# A nanobody against a DUF302 protein

The binder covers a largely helical, glutamate-rich surface of a DUF302 domain-containing protein from Gammaproteobacteria. Every structure and binding effect here is a model's best estimate, with nothing measured.

Target: MIYKKQTAKSVTTAFEAMQAAVKAHGFGVLHTYDFKQTLADKGFPLAHGCIVMEVCNPKQASEVLAMDMALNMALPCRVSIYEQDGTTWIGMVPPTEQLSLISGDERIAEAARGVEAAMKEMIDEAA

Starting nanobody: QVQLVQSGGGLVQAGGSLRLSCAASVRLSRIILMGWYRQAPGKQRELVADITRYGDIDYADSGKGRFTISRDNAKNTVYLQMNRLKPEDTAVYYCHAHWLSGGLPSAWGQGTQVTVSS

Predicted complex (target, then binder):
């Protein structure tokens, strides 16, 4: 169901490594959520670091949305960097899993497999 | 742009073997995902097998245990070895690749007919 790798890096260092890997693969980071900081700012402390990145290949996104606009509900791809039980993890729900919930079109599945292969490389490099 | 040139295929009796080849115009280290699809008459094109540039392989259930994907980096070629062929394997087989070039473009090979007679 999920793809994840553990790392000896801190959440902050793993986040920096992920930004570099995303850029090296020709993808972009559209938005970043720092859940620990955001929750603390709203008065709800979180003990563990958790950063979520929205990662996008704009050309691929444009192509799949031209096929089926409903796919916007599973885009952009999300990668999480978080602490659990003293370990830092980098992980995602795979794009093939998410897009298949919306569409059974093989053209969309084919595109998702390419994105997923790229995202797994990014995670492996950053970990 | 990456170009994919297929070879192999043809007519074979049930139980026989064929090897499909797909040569890329660039080094395979630059191709993030490469593999094989097939399309039988009246059906959607479906995945058969693919391989990442790190060697992770995925097989569709239809050919699992009978088909083997492999790569030869020196020849920039990916192969599909198909053993114990069945009439149900009759289809046009397409090579497909994704690579990094300012994005994640892809390309298809020209297609190769495989016909398995009973």
């Amino acid at each position: 169901m999920i793809y994840k790798k553990q790392t000896a890096k801190s959440v902050t260092t793993a986040f920096e490594a992920m930004q570099a890997a995303v850029k090296a693969h020709g993808f972009g980071v559209l938005h970043t959520y720092d859940f620990k900081q955001t929750l603390a700012d709203k008065g709800f402390p979180l003990a563990h670091g958790c950063i979520v990145m929205e990662v996008c290949n704009p050309k691929q996104a444009s192509e799949v949305l031209a096929m089926d606009m409903a796919l916007n509900m599973a885009l952009p791809c999300r990668v999480s960097i978080y602490e659990q039980d003293g370990t830092t993890w980098i992980g995602m729900v795979p794009p093939t899993e998410q897009l298949s919930l919306i569409s059974g079109d093989e053209r969309i599945a084919e595109a998702a497999r390419g994105v997923e292969a790229a995202m797994k490389e990014m995670i492996d490099e950053a970990a | 742009q990456v170009q994919l040139v297929q070879s192999g295929g043809g007519l074979v009796q049930a139980g026989g073997s064929l090897r499909l080849s797909c040569a890329a115009s660039v080094r395979l280290s630059r191709i993030i995902l490469m593999g094989w699809y097939r399309q039988a008459p009246g059906k959607q094109r479906e995945l058969v097998a693919d391989i990442t540039r790190y060697g992770d392989i995925d097989y569709a259930d239809s050919g699992k245990g009978r088909f083997t994907i492999s790569r030869d980096n020196a020849k920039n070629t990916v192969y599909l070895q198909m053993n114990r062929l069945k009439p149900e394997d009759t289809a046009v087989y397409y090579c497909h690749a994704h690579w990094l070039s300012g994005g994640l473009p892809s390309a298809w090979g020209q297609g190769t007919q495989v016909t398995v007679s009973s």

Numbering is sequential along each chain, without an antibody numbering scheme. Each mutant is made from the best binder so far, called the parent sequence, and compared with it.

## The helix from Glu110 to Glu121

Does His96Gly bind better or worse than the parent sequence?

Prediction: far worse. His96, in the binder's CDR3, hydrogen-bonds to target Glu110 and rests against it. Glycine has no side chain to do either, which may be why the model finds no reliable placement.

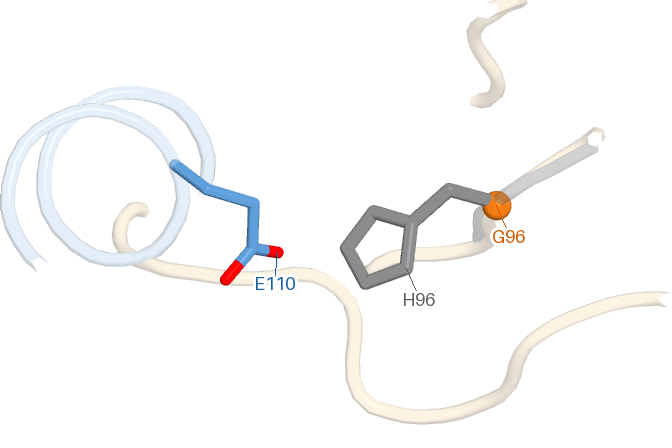
His96Gly overlaid on the parent's pose near Glu110, with the old side chain gray, the new one orange and the target blue. The close-ups each come from a single predicted structure, whose polar contacts are dashed; only those that persist from model to model count as bonds in the text.

Is Leu33Gln/Arg53Lys likely to strengthen binding?

Prediction: no, it probably weakens it greatly, leaving the pose uncertain. Leu33 in CDR1 lies against target Arg113 and Ala117, while Arg53 in CDR2 forms a salt bridge with target Glu121. Glutamine makes a greasy contact polar and lysine keeps the charge with less reach, so either could be responsible.

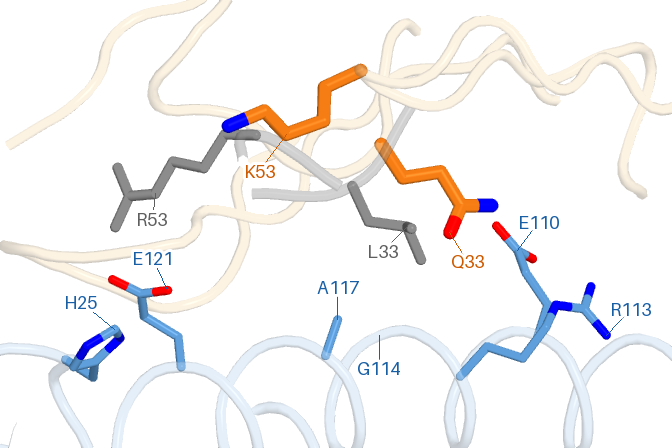
Leu33Gln/Arg53Lys beside target Arg113, Ala117 and Glu121.

Could Leu33Phe/Leu100Val boost affinity?

Prediction: no, it likely reduces it sharply, and no convincing complex emerges. Both positions stay hydrophobic, but phenylalanine may crowd target Arg113 and Ala117, and valine may fall short of target His25, which CDR3's Leu100 touches.

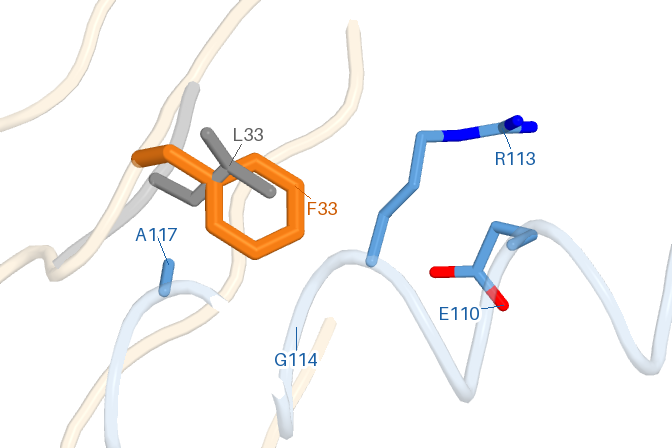
Leu33Phe overlaid on the parent's pose near target Arg113 and Ala117.

How does Tyr54Phe/Leu104Val fare?

Prediction: much worse, with no dependable pose. Tyr54 in CDR2 leans on target Glu121, and Leu104 in CDR3 fits against target Gln60, Gly114 and Val115. One loses a hydroxyl and the other loses length, and their effects cannot be separated.

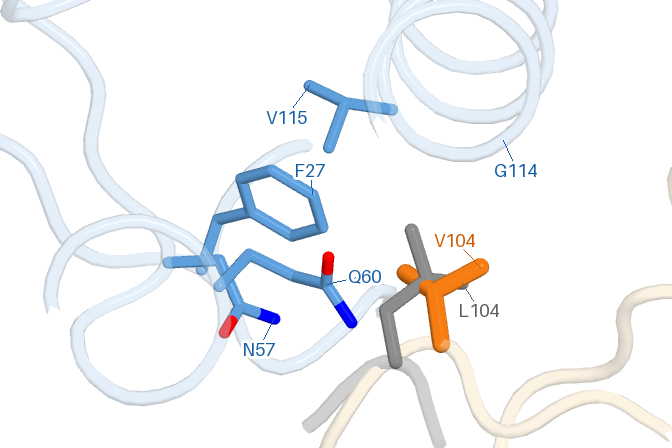
Leu104Val beside target Gln60, Gly114 and Val115.

Would His98Tyr bind better or worse?

Prediction: far worse; the model cannot place it with confidence. His98 in CDR3 hydrogen-bonds to the side chain and backbone of target Glu110 and lies over Gly114. Tyrosine's longer ring probably cannot make those bonds so close to the helix.

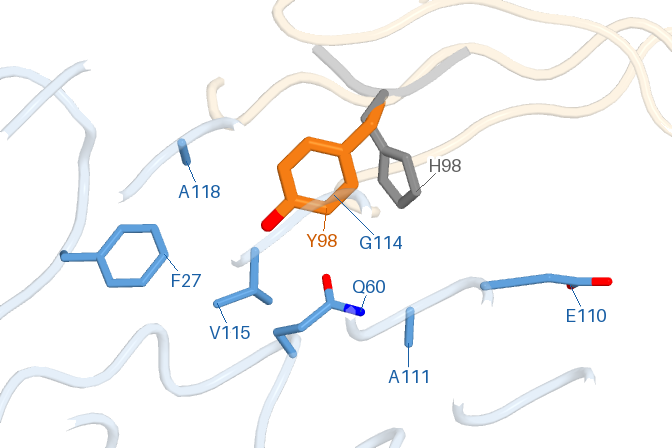
His98Tyr beside target Glu110, Ala111 and Gly114.

Is His96Asn likely to tighten binding?

Prediction: yes, likely. Asn96 keeps both the hydrogen bond and the packing with target Glu110. Nearby, the binder's His98 trades its bond to that residue's backbone for packing against it. A compact, neutral donor seems to suit this carboxylate, and Asn96 joins the parent sequence.

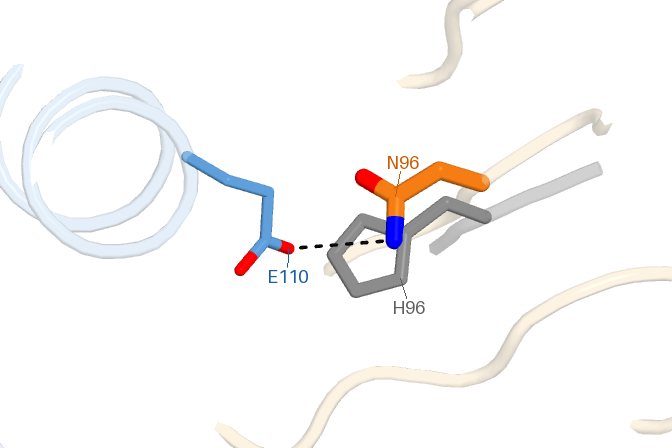
His96Asn beside target Glu110.

Could Tyr54Ser/His98Phe raise affinity?

Prediction: no, it likely falls steeply, and the pose is unresolved. Serine removes the ring resting on target Glu121, while phenylalanine cannot hydrogen-bond to target Glu110. The result fits a preference for histidine at 98, though serine may share the blame.

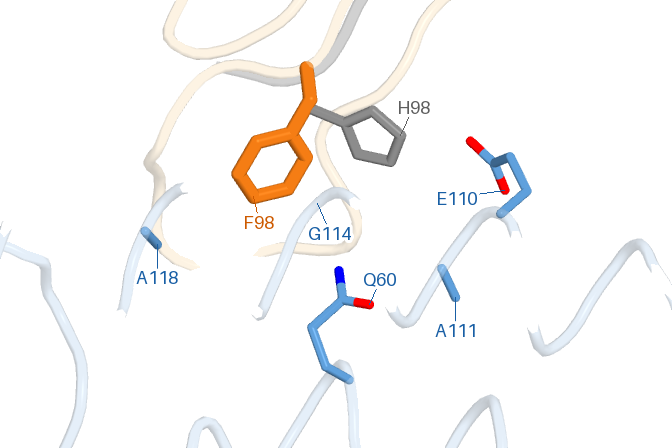
His98Phe overlaid on the parent's pose near target Glu110 and Gly114.

## The CDR loops around the helix

How does Ile32Trp/Leu104Ile compare with the parent sequence?

Prediction: it fares much worse, without a trustworthy pose. Ile32 in CDR1 sits against target Ala117, Ala118 and Glu121, where tryptophan may be too bulky. Leu104, whose backbone now also bonds to target Gln60, becomes a side chain that branches earlier and may fit differently.

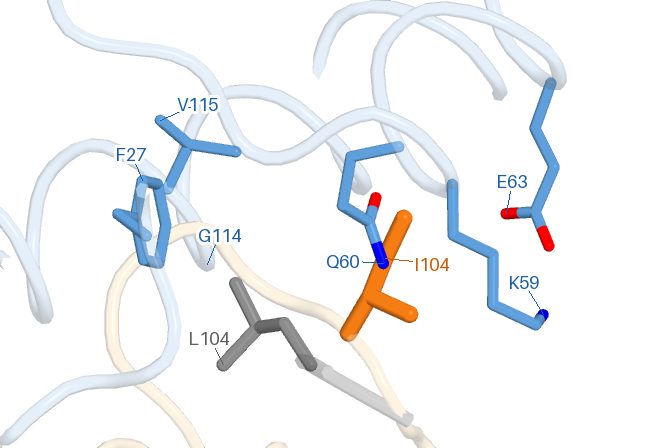
Leu104Ile overlaid on the parent's pose near target Gln60, Gly114 and Val115.

Does Asp50Trp/Gly103Arg bind better or worse?

Prediction: far worse, with no settled placement. Asp50 in CDR2 only grazes target Arg113, and Gly103 in CDR3 only brushes target Asn57. Light contact need not mean spare room: either large replacement could clash, and losing glycine could strain the loop.

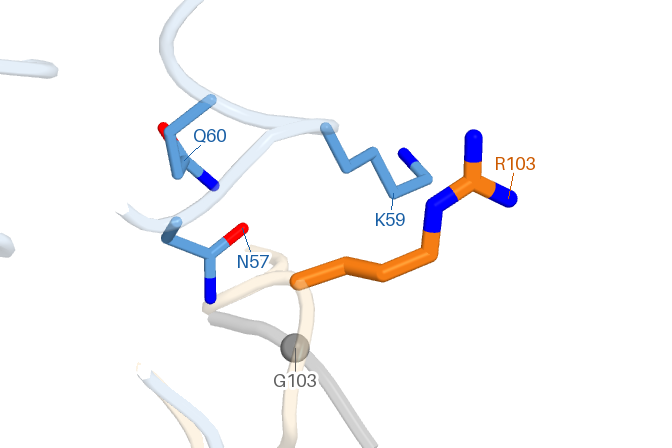
Gly103Arg overlaid on the parent's pose near target Asn57, Lys59 and Gln60.

Is Tyr54Arg/Asp58Thr likely to strengthen binding?

Prediction: yes, likely. Arg54 keeps tyrosine's contact with target Glu121 and reaches target Asp124 to form a salt bridge. Position 58, also in CDR2, makes no lasting contact before or after. Both substitutions make the binder less negative, which plausibly suits an acidic surface, and both are carried forward.

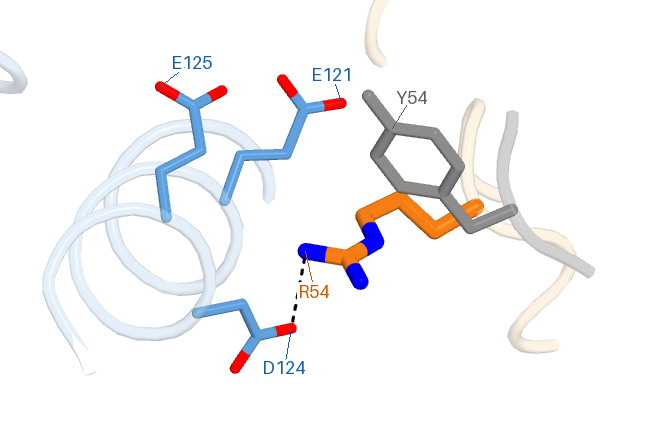
Tyr54Arg beside target Glu121, Asp124 and Glu125.

Could Arg30Gly/Ile32Val boost affinity?

Prediction: yes, it likely does. Position 30 in CDR1 has no stable target contact either way, and Val32 keeps target Glu121 while letting go of Ala117 and Ala118. Elsewhere, the binder's framework Gln44 gains a hydrogen bond to the backbone of target Glu106, and its Gly103 backbone bonds to target Gln60. A trimmer CDR1 may let the binder settle better, and both substitutions enter the parent sequence.

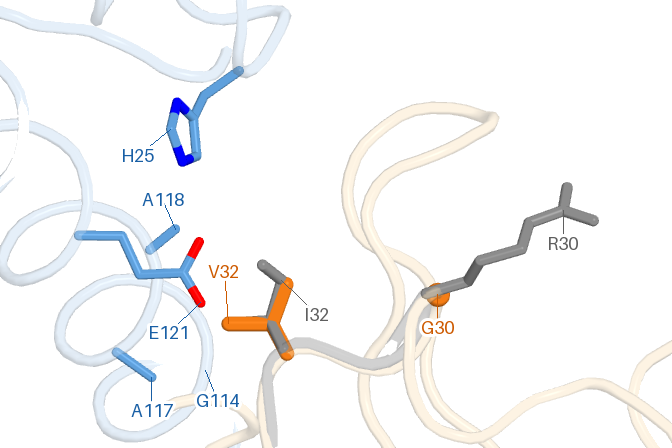
Arg30Gly/Ile32Val with target Ala117, Ala118 and Glu121.

## Glu110, Gln60 and the edges of the interface

How does Asn96Asp fare?

Prediction: much worse. The shape hardly changes, but a hydrogen-bond donor becomes a negative charge beside target Glu110. The pose shifts, and the binder's Gln44, His98 and Gly103 lose their hydrogen bonds to the target. Repulsion is the likely cause.

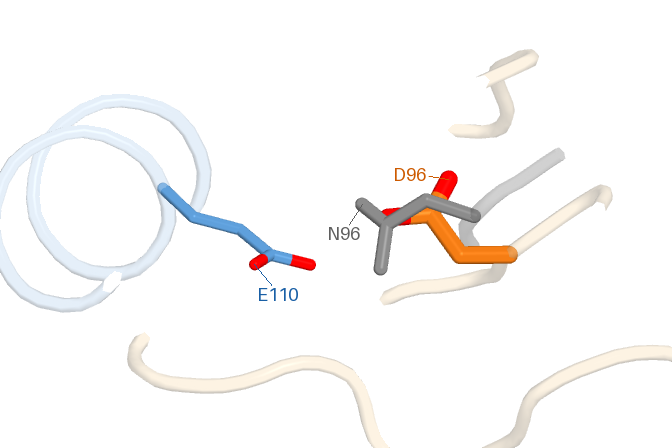
Asn96Asp beside target Glu110.

Would Ser29Phe/Ile57Thr bind better or worse?

Prediction: far worse. Neither position, in CDR1 and CDR2 respectively, holds a steady target contact before or after, so direct contacts do not explain the drop. The binder's His98 regains its bond to the backbone of target Glu110, but the Gln44 and Gly103 bonds disappear.

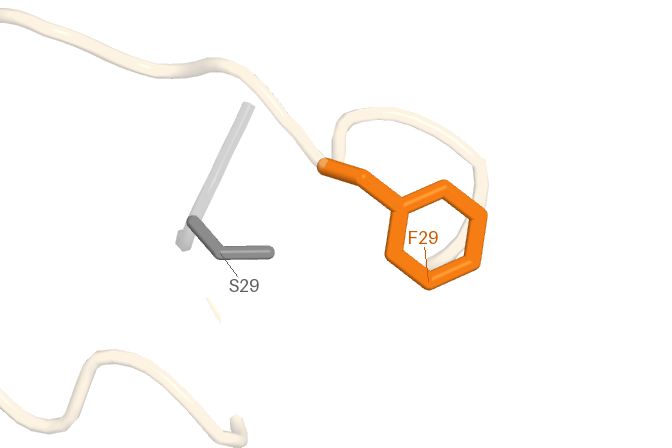
Ser29Phe with the old binder overlaid on the new pose, and no target residue near enough to draw.

Is Gly102Ser/Ser106Ala likely to tighten binding?

Prediction: no, it probably weakens it. In CDR3, position 102 goes from skimming target Lys59 to skimming Asn57, and position 106 stays at the fringe of target Glu110. The binder's Tyr37 gains packing on target Arg113, but Asn96 loses its packing on Glu110, and the Gln44 and Gly103 bonds go. The loop's shape may have altered.

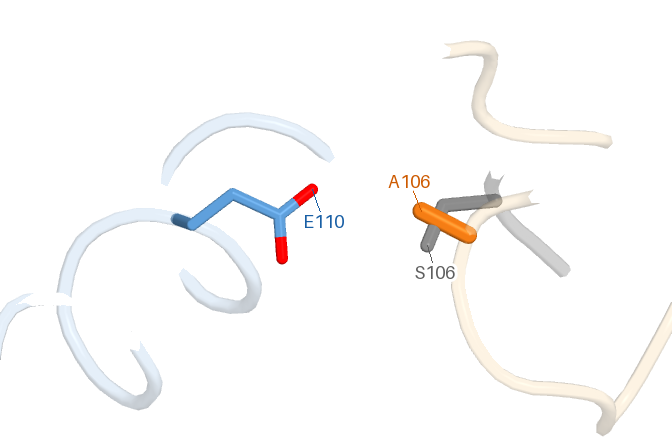
Ser106Ala beside target Glu110.

Could Leu104Ile/Ser106Gly raise affinity?

Prediction: no, it likely lowers it. Ile104 still touches target Gln60 but leaves Gly114 and Val115 for Val64, Met67 and Ala111, and its backbone bond moves from Gln60 to Glu63. The binder's Gly106 and His98 gain bonds to target Glu110, and Gly102 to Gln60, while the Gln44 and Gly103 bonds are lost. The new contacts apparently do not make up for the old.

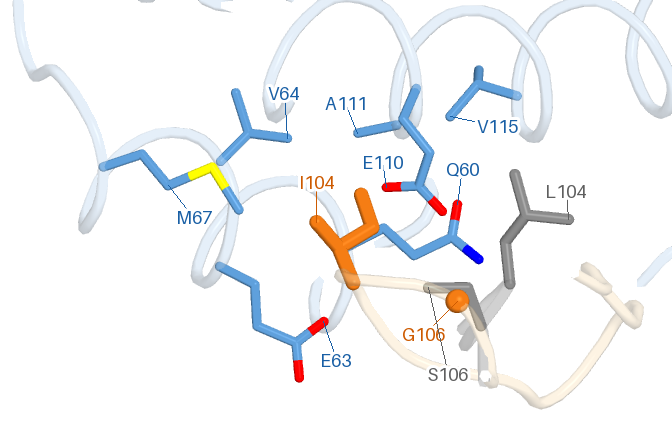
Leu104Ile/Ser106Gly with the old binder overlaid on the new pose, near target Gln60, Glu63, Val64 and Glu110.

How does Val32Tyr/Arg53Thr fare?

Prediction: much worse, with no credible pose. Both parent residues touch target Glu121. Threonine cannot keep arginine's salt bridge, and tyrosine brings bulk where valine sat. Either could account for the loss.

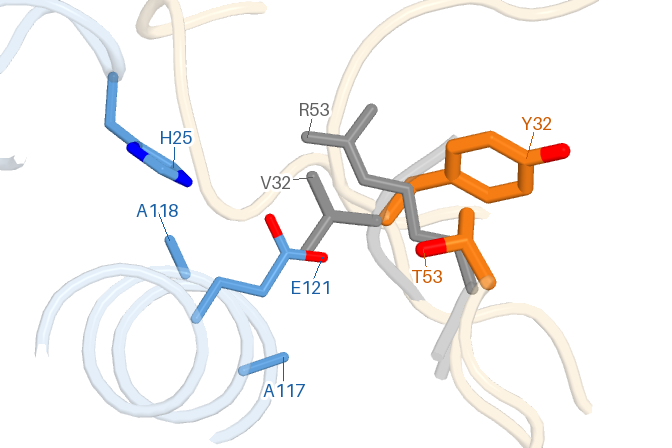
Val32Tyr/Arg53Thr overlaid on the parent's pose near target Ala117, Ala118 and Glu121.

## What the target wants

The best design carries Arg30Gly/Ile32Val/Tyr54Arg/Asp58Thr/His96Asn. It is predicted to bind far better than the starting nanobody, with a confidently modelled interface.

Final nanobody: QVQLVQSGGGLVQAGGSLRLSCAASVRLSGIVLMGWYRQAPGKQRELVADITRRGDITYADSGKGRFTISRDNAKNTVYLQMNRLKPEDTAVYYCNAHWLSGGLPSAWGQGTQVTVSS

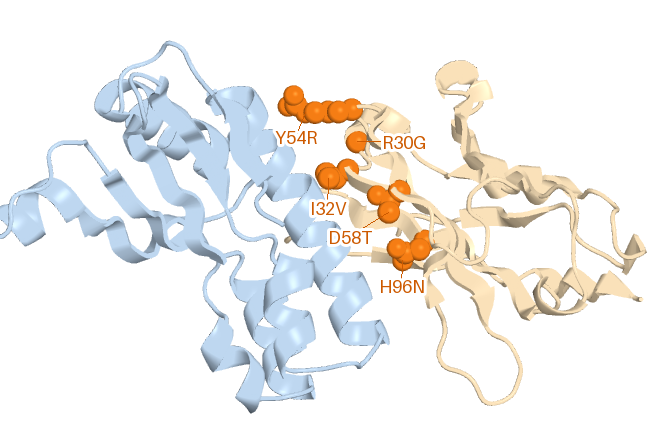
The final complex, with the target pale blue, the binder pale orange and side chains that differ from the start as orange spheres.

The clearest evidence concerns target Glu110, where the predictions favor compact hydrogen-bond donors: the binder's Asn96 and His98. Framework Tyr37 and Trp108 also press on Glu110, and Tyr37 and Leu47 meet target Arg113, though none of these was varied.

At target Glu121, the predictions favor the binder's small Val32, salt-bridging Arg53 and Arg54, whose bridge to target Asp124 is absent from the final model. They also favor keeping leucines at binder positions 33, 100 and 104, against target Ala117, His25 and the Gly114–Val115 patch respectively. These preferences come from paired substitutions and are less certain.

The predictions disfavor glycine or a negative charge at binder position 96, larger aromatic rings at 32, 33 or 98, and loss of Arg53, with only glycine and aspartate at 96 and tyrosine at 98 tested alone. They also caution against reshaping the glycine-rich tip of CDR3, where the backbones of Gly103 and Leu104 hold target Gln60.